Designing a nanobody against an AraC-type arabinose-binding domain

Our target is the arabinose-binding/dimerisation domain-containing protein of the bacterial AraC type: MKKFDLKQIETFGYAERQKNVFYEKPEFKIRIISLEAGEIIPECQMGSYVIFFCLEGKVAVNVNGQNTELGEQQLLVSEPGVYSMKTVEKSRLLGIQVKPIGARVLNEA

Our starting nanobody, numbered sequentially along its chain: QVQLAETGGGLVQPGGARTLSCAASESVSSMSSMGWYRQAPGKPRELVAEIRRHGTLAYGDSLKGRFTISRDNAANTVNLQMNNLAPEDTALYYCNAETLEGVFDVDYWGQGTQVTVSS

Structure prediction before any mutation:
Amino acid sequence: MKKFDLKQIETFGYAERQKNVFYEKPEFKIRIISLEAGEIIPECQMGSYVIFFCLEGKVAVNVNGQNTELGEQQLLVSEPGVYSMKTVEKSRLLGIQVKPIGARVLNEA
Amino acid sequence: QVQLAETGGGLVQPGGARTLSCAASESVSSMSSMGWYRQAPGKPRELVAEIRRHGTLAYGDSLKGRFTISRDNAANTVNLQMNNLAPEDTALYYCNAETLEGVFDVDYWGQGTQVTVSS
Repeated sequence: MKKFDLKQIETFGYAERQKNVFYEKPEFKIRIISLEAGEIIPECQMGSYVIFFCLEGKVAVNVNGQNTELGEQQLLVSEPGVYSMKTVEKSRLLGIQVKPIGARVLNEA
Repeated sequence: QVQLAETGGGLVQPGGARTLSCAASESVSSMSSMGWYRQAPGKPRELVAEIRRHGTLAYGDSLKGRFTISRDNAANTVNLQMNNLAPEDTALYYCNAETLEGVFDVDYWGQGTQVTVSS
């Protein structure tokens, strides 16, 4: 069992974003996403479910051409697809991605 | 877009050895991680071995010592040396690569190569 205090986790900017993974297993990976105001994250193809939880700020998220805005204490659960993001203001997100090991049975909801 | 191709599968006698190789369409040194997973019939896919960009290694339970993962940057491959193979090692072996795209790592999978250990 591991407990994390998200307020105590050091975060790194987009250029060093690989350092923001603070817990990982073969099945899933947990990270902090720290973005400056007006930062644009280009499209990427995701083959897995992802969960975003906005800790601070506000982020515009596009998934498969559908736009939504994620503000503080809002959580987004998204299916595989094409993702892009841009921040409205300086933002901090919790990101969880589930590795597709047996992925076709992970979506039972 | 990363394409992965596994080679080296086949029939092996118990106690035997085999090397699996995974060729990637992108530089293996630029991946967040590369590794091998396996799936036996009726079982979930499980980690065999992985190597991260900074050289950190992980192995599936009880596989360290028999299985060794390595990265060959010149050949642009990730290789799995398997020793002392047993019938329980019979499975479809998949190459996996993770690459950082946007804010998440994106997984890519090969088609798999069958390793069958005869009894």

Every structure and every change in binding here comes from prediction, not measurement.

We begin in the binder's CDR3, with lysine in place of Leu100 and arginine in place of Gly102. The leucine rests against the target's Arg17 and Gln18, and the glycine's backbone hydrogen-bonds to Arg17. Modeling suggests that the binder loses affinity. No reliable pose emerges, perhaps because two positive charges arrive beside a target arginine. The starting design remains our reference, the best so far.

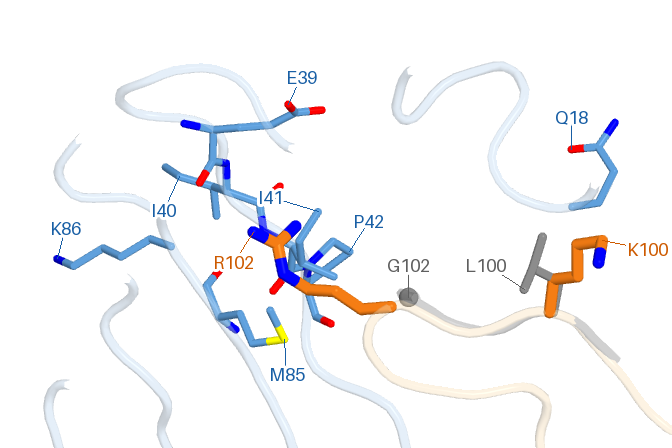
Arginine for Gly102 and lysine for Leu100, laid onto the earlier pose, with old side chains gray, new ones orange and target residues, including Gln18 and Ile41, blue. Only one of the repeated predictions is pictured each time, with dashes for its possible hydrogen bonds; only those that persist from model to model count as bonds in the text.

Next comes tyrosine in place of Arg52, in CDR2, and glycine in place of Asp105, in CDR3. Arg52 forms a salt bridge with the target's Glu24. Asp105 pairs with the target's Lys29 and Arg31, and its backbone bonds to Gln97. Predicted binding is weaker, with no dependable pose. Both swaps remove charge pairs, so either could be responsible.

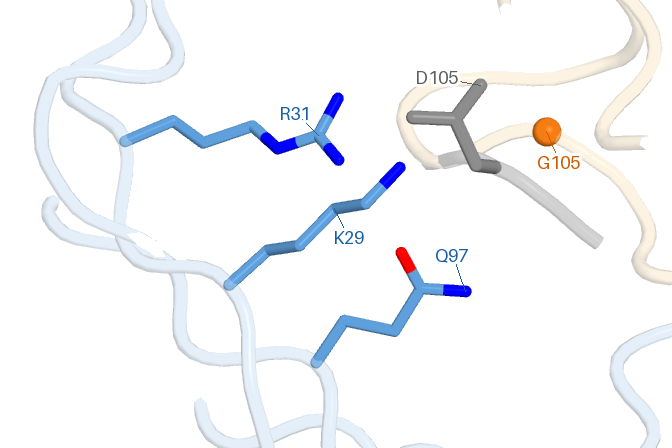
Glycine for Asp105, with the target's Lys29, Arg31 and Gln97.

Now take valine in place of Glu98, aspartate in place of Gly102 and serine in place of Asp105. Glu98, also in CDR3, bridges the target's Lys29 and Lys99. This candidate's predicted affinity is lower than the reference's, and its placement is uncertain. Plausibly, removing two acids leaves the target's basic patch short of partners.

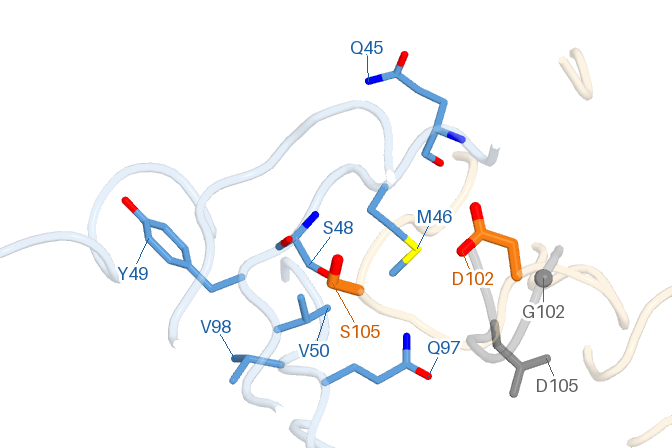
Serine for Asp105 and aspartate for Gly102, laid onto the earlier pose, with target residues including Met46, Val50 and Gln97.

We try asparagine in place of Arg53, leucine in place of Val103 and serine in place of Asp105. Arg53 only grazes the target's Gln18, while Val103 nestles among the target's Tyr14, Ile33, Ile41 and Met85. Modeling suggests a loss of affinity, without a convincing pose. Leucine may crowd that hollow, but the missing aspartate is an equally good suspect.

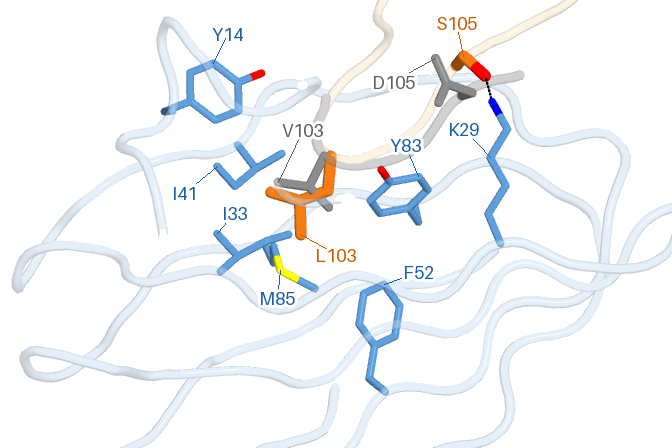
Leucine for Val103 and serine for Asp105, with target residues including Tyr14, Lys29, Ile33 and Ile41.

Consider arginine in place of Asn96, which hardly reaches the target's Lys99, and isoleucine in place of Leu100, beside the target's Arg17 and Gln18. Predicted binding is about the same, so the reference stays. Isoleucine keeps leucine's contacts, while the arginine sits near the like charge of Lys99. The binder shifts, gaining hydrogen bonds to the target's Gln18 and losing packing on Tyr14, Glu24 and Pro26, changes that may cancel.

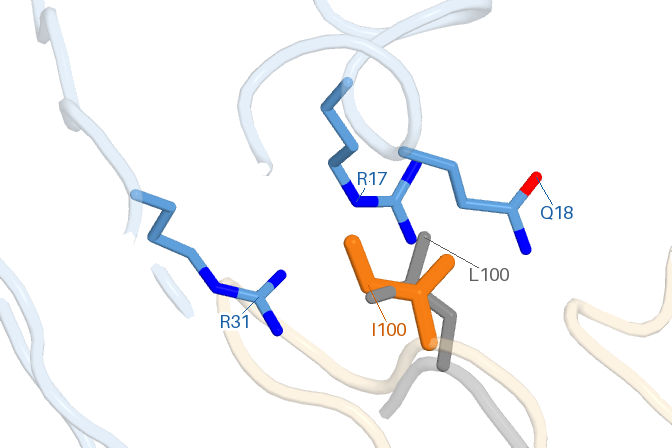
Isoleucine for Leu100, with the target's Arg17, Gln18 and Arg31.

Here we have aspartate in place of Glu101, which brushes the target's Cys44, and glutamate in place of Asp107, which pairs with the target's Lys99. Predicted affinity falls below the reference's, and no trustworthy pose is found. Both charges are preserved, and the contacts offer no explanation.

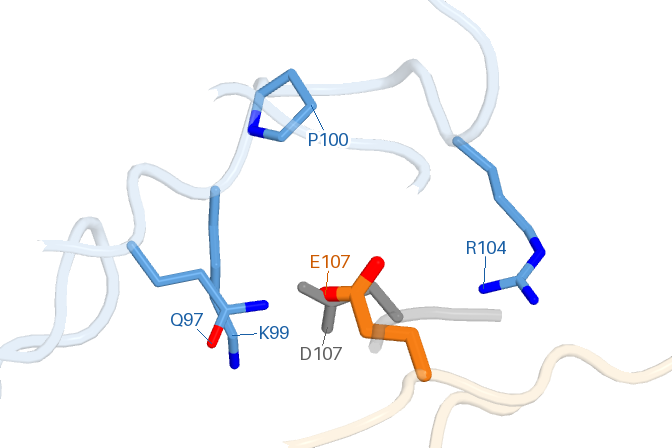
Glutamate for Asp107, with target residues including Lys99 and Arg104.

The next candidate has phenylalanine in place of Arg52, arginine in place of His54 and isoleucine in place of Leu100. Arg52 pairs with the target's Glu24, His54 has no steady partner, and Leu100 lies against Arg17 and Gln18. Modeling suggests that the binder gains affinity, and this becomes the reference. Phe52 spreads across the target's Glu24, Lys25 and Pro26, Arg54 bonds to the backbone of Lys19 and Val21, and Ile100 keeps the old contacts. The binder's Glu50 and Ala58 also settle on Pro26. Broader packing may outweigh the lost salt bridge, though three swaps arrive together.

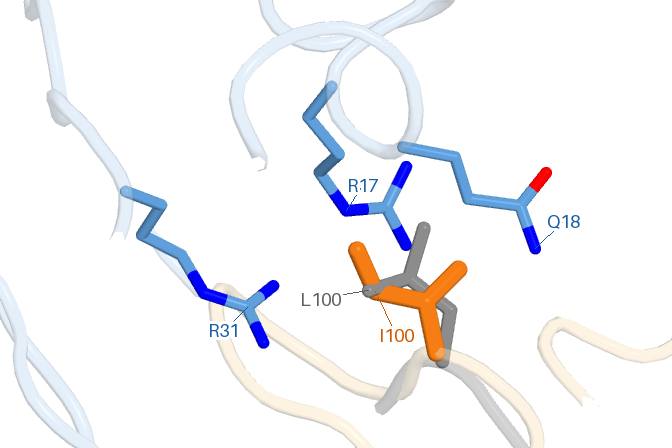
Isoleucine for Leu100, beside the target's Arg17, Gln18 and Arg31.

From there, we put isoleucine in place of Phe52, which covers the target's Glu24 to Pro26, and serine in place of Gly102, whose backbone bonded to the target's Arg17 at the start. Predicted binding is much weaker, with no reliable pose. A branched side chain may substitute poorly for a flat ring, or position 102 may need glycine's flexibility.

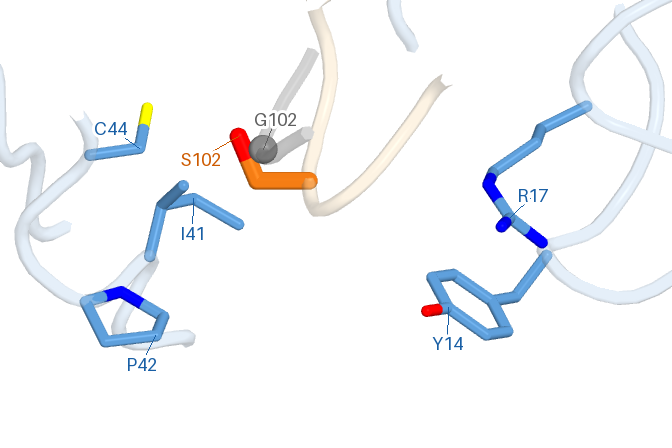
Serine for Gly102, with target residues including Tyr14, Arg17 and Ile41.

Now we try serine in place of Arg54, which bonds to the target's backbone, and leucine back in place of Ile100, against the target's Arg17 and Gln18. Predicted affinity is similar, and we keep the reference. Serine just skims the target's Glu24, and leucine packs as isoleucine did. Since giving up Arg54 and Ile100 costs so little, Phe52 probably supplied most of the earlier gain.

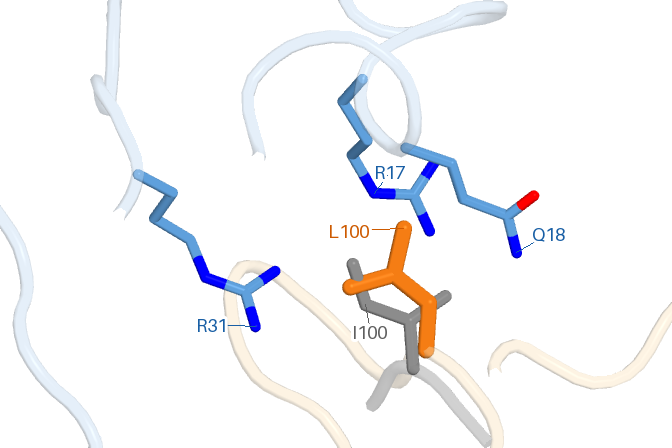
Leucine for Ile100, with the target's Arg17, Gln18 and Arg31.

Take asparagine in place of Phe104 and glutamate in place of Asp105. The ring occupies a pocket formed by the target's Arg31, Met46, Val50, Phe52, Gly95 and Gln97, and the aspartate pairs with Lys29 and Arg31. Modeling suggests a large loss of affinity, leaving the pose unresolved. A small polar residue should suit this greasy pocket poorly, and the longer acid may contribute too.

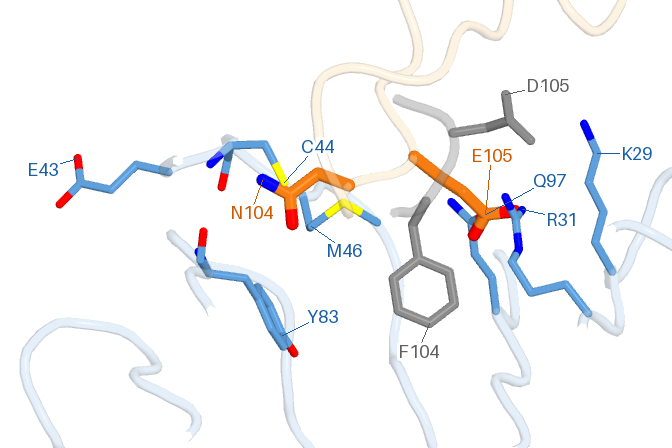
Asparagine for Phe104 and glutamate for Asp105, laid onto the earlier pose, with target residues including Lys29, Arg31 and Met46.

Next is phenylalanine in place of Arg53, at the fringe of the target's Gln18, and leucine in place of Phe104, in that same pocket. Predicted binding is stronger, and both swaps join the reference. Phe53 now leans on Gln18, Leu104 keeps every pocket contact except Gly95, and the binder's Val106 reaches the target's Met46. The pocket apparently accepts a nonaromatic hydrophobe, but we cannot divide the credit.

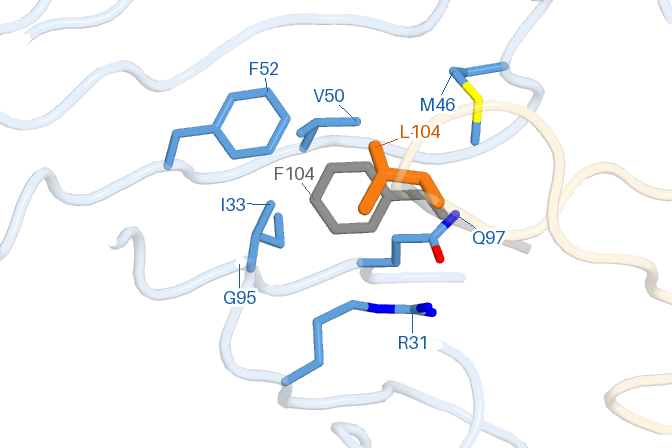
Leucine for Phe104, with target residues including Met46, Val50 and Phe52.

We move to tyrosine in place of Ser30, in CDR1, and glutamate in place of Asp105. The serine's backbone bonds to the target's Gln18, and the aspartate holds Lys29 and Arg31. Predicted affinity is far below the reference's, with no credible pose. Tyrosine may be too bulky, but Glu105 has now appeared in two large losses, suggesting that length matters alongside charge.

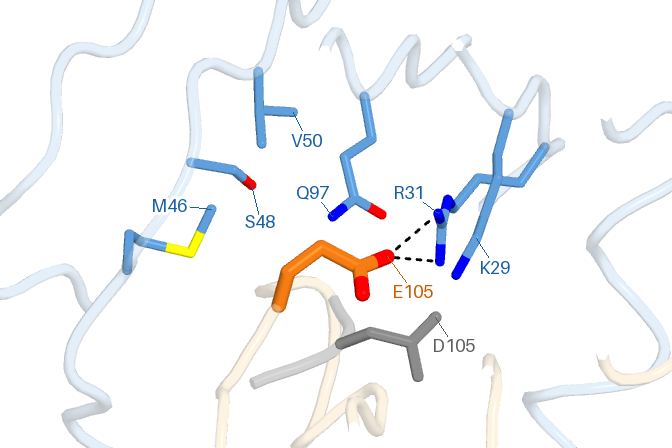
Glutamate for Asp105, with target residues including Lys29, Arg31 and Gln97.

Consider serine in place of Phe52, over the target's Glu24 to Pro26, and valine in place of Ile100, against Arg17 and Gln18. Modeling suggests that affinity drops. Serine finds no lasting contact, and valine keeps Arg17 but not Gln18. The binder shifts, its Leu47 and Ala58 leaving the target's Pro26 as CDR3 picks up Tyr83. The smaller side chains probably cover too little surface.

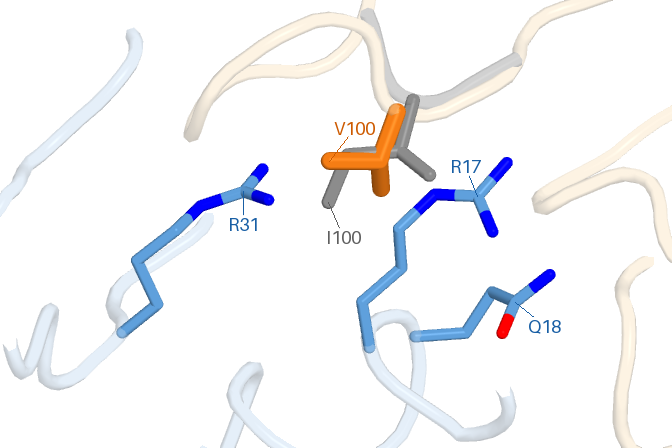
Valine for Ile100, with the target's Arg17, Gln18 and Arg31.

Now comes asparagine in place of Glu98 and glutamate in place of Asp107. Both old acids pair with the target's Lys99 and Arg104, and Glu98 also with Lys29. Predicted binding is much stronger, giving us a new reference. Asn98 hydrogen-bonds to Lys99, and Glu107 keeps both salt bridges. The target's Lys29 now meets the binder's Ser32, Ser33 and Phe52, although bonds to Arg17 and Gln18 are lost. Shortening residue 98 may make room for that arrangement. Glu107 earlier appeared in a losing pair, so its effect may depend on context.

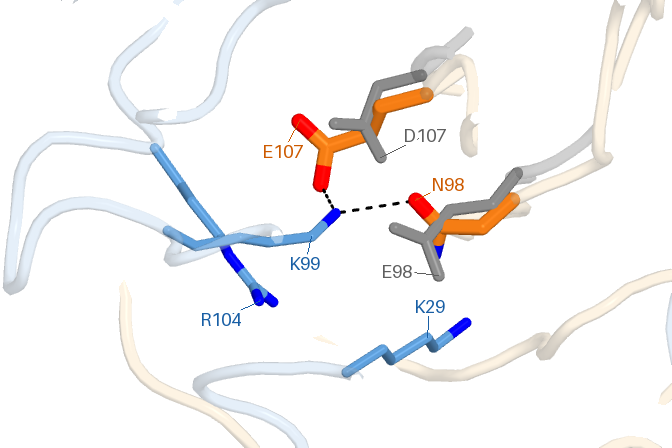
Asparagine for Glu98 and glutamate for Asp107, with the target's Lys29, Lys99 and Arg104.

We then put aspartate in place of Asn98, which bonds to the target's Lys99, and tryptophan in place of Leu104, in the pocket by the target's Met46 and Val50. Predicted affinity is higher, and this candidate becomes the reference. Asp98 forms salt bridges with Lys29 and Lys99, while Trp104 keeps leucine's contacts and reaches the target's Gly95. Charge on a short side chain and a fuller pocket could both help.

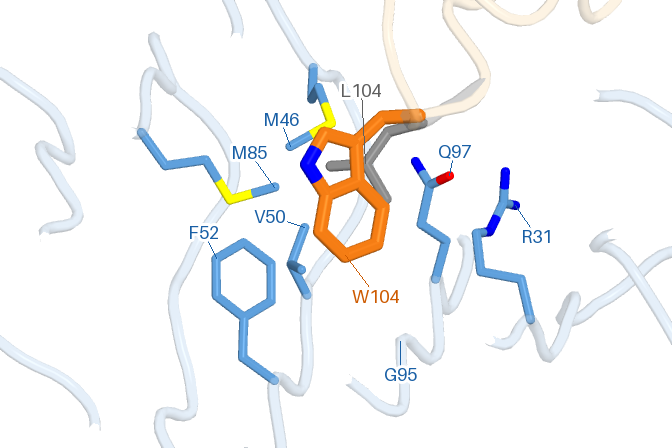
Tryptophan for Leu104, with target residues including Met46, Val50, Phe52 and Gly95.

Take glutamate in place of Phe52, which touches the target's Glu24, Lys25, Pro26 and Lys29, and glutamate in place of Asp98, between the target's two lysines. Modeling suggests a steep loss of affinity. Glu98 keeps both salt bridges, but Glu52 sits near the target's Glu24, and repulsion is a likely cause. The binder shifts, and its Ser32 and Ser33 release Lys29.

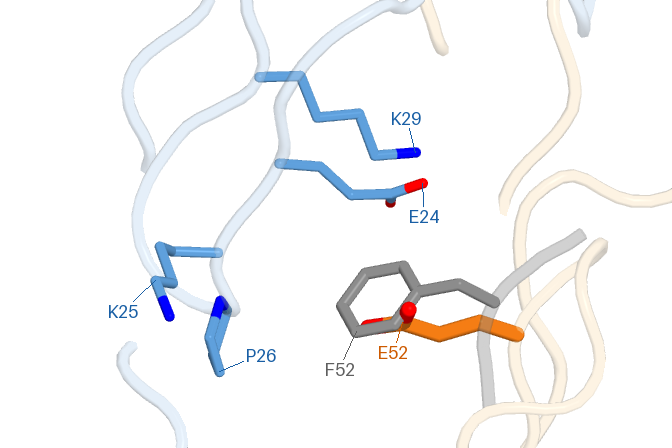
Glutamate for Phe52, with the target's Glu24, Lys25, Pro26 and Lys29.

Next, methionine in place of Phe52, on that same surface, accompanies isoleucine in place of Gly102, now only lightly touching the target's Tyr14, Arg17 and Ile41. Predicted binding is weaker. Methionine touches everything the ring did, and isoleucine packs on Tyr14 and Ile41. Yet the pose moves, forming some new contacts while losing the serine bonds to the target's Lys29 and Leu47's hold on Pro26. Added bulk at 102 may displace the binder, or methionine may brace it less well.

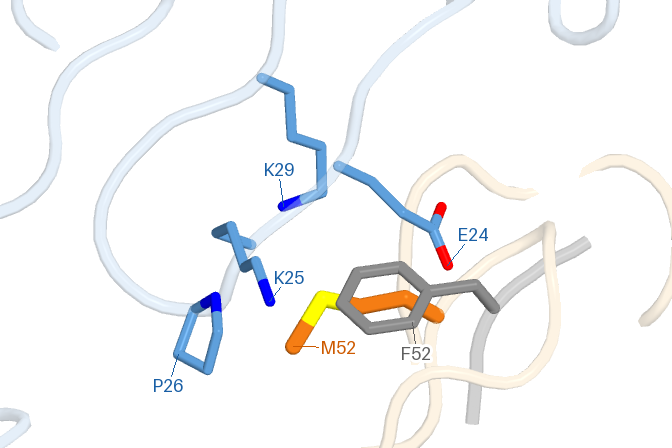
Methionine for Phe52, with the target's Glu24, Lys25, Pro26 and Lys29.

Our best design therefore carries Phe52, Phe53, Arg54, Asp98, Ile100, Trp104 and Glu107. It has a confidently modeled interface and is predicted to bind far better than the start: QVQLAETGGGLVQPGGARTLSCAASESVSSMSSMGWYRQAPGKPRELVAEIFFRGTLAYGDSLKGRFTISRDNAANTVNLQMNNLAPEDTALYYCNADTIEGVWDVEYWGQGTQVTVSS

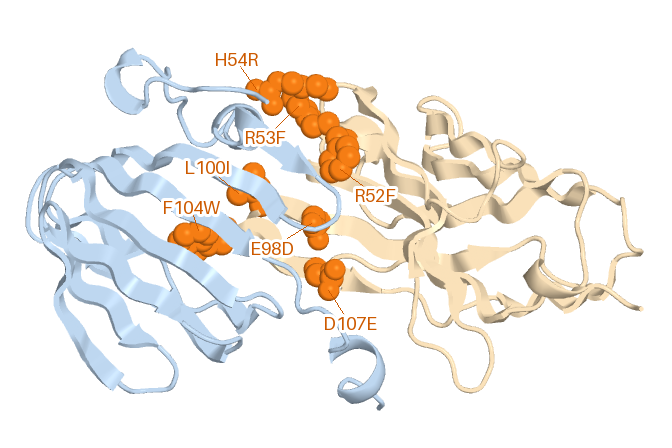
The final complex, with the target pale blue, the binder pale orange and side chains that differ from the start as orange spheres.

So what does this target want? Remembering that every swap came with others, the predictions favor a CDR3 that combines hydrophobes with acids. Binder position 104 suits a large hydrophobe, tryptophan in our best design, in the pocket by the target's Met46, Val50 and Phe52. Val103 sits against the target's Ile33, Ile41 and Met85, and either leucine or isoleucine serves at 100. The target's Lys29, Arg31 and Lys99 are best met by aspartates at 98 and 105 and glutamate at 107. In CDR2, the predictions favor phenylalanine at 52, across the target's Glu24 to Pro26, and accommodate another at 53, while 54 appears forgiving.

They argue against a small or acidic residue at binder position 52, a small polar one at 104, and replacing Gly102 or Asp105, since every candidate that changed either of those two was predicted to bind more weakly.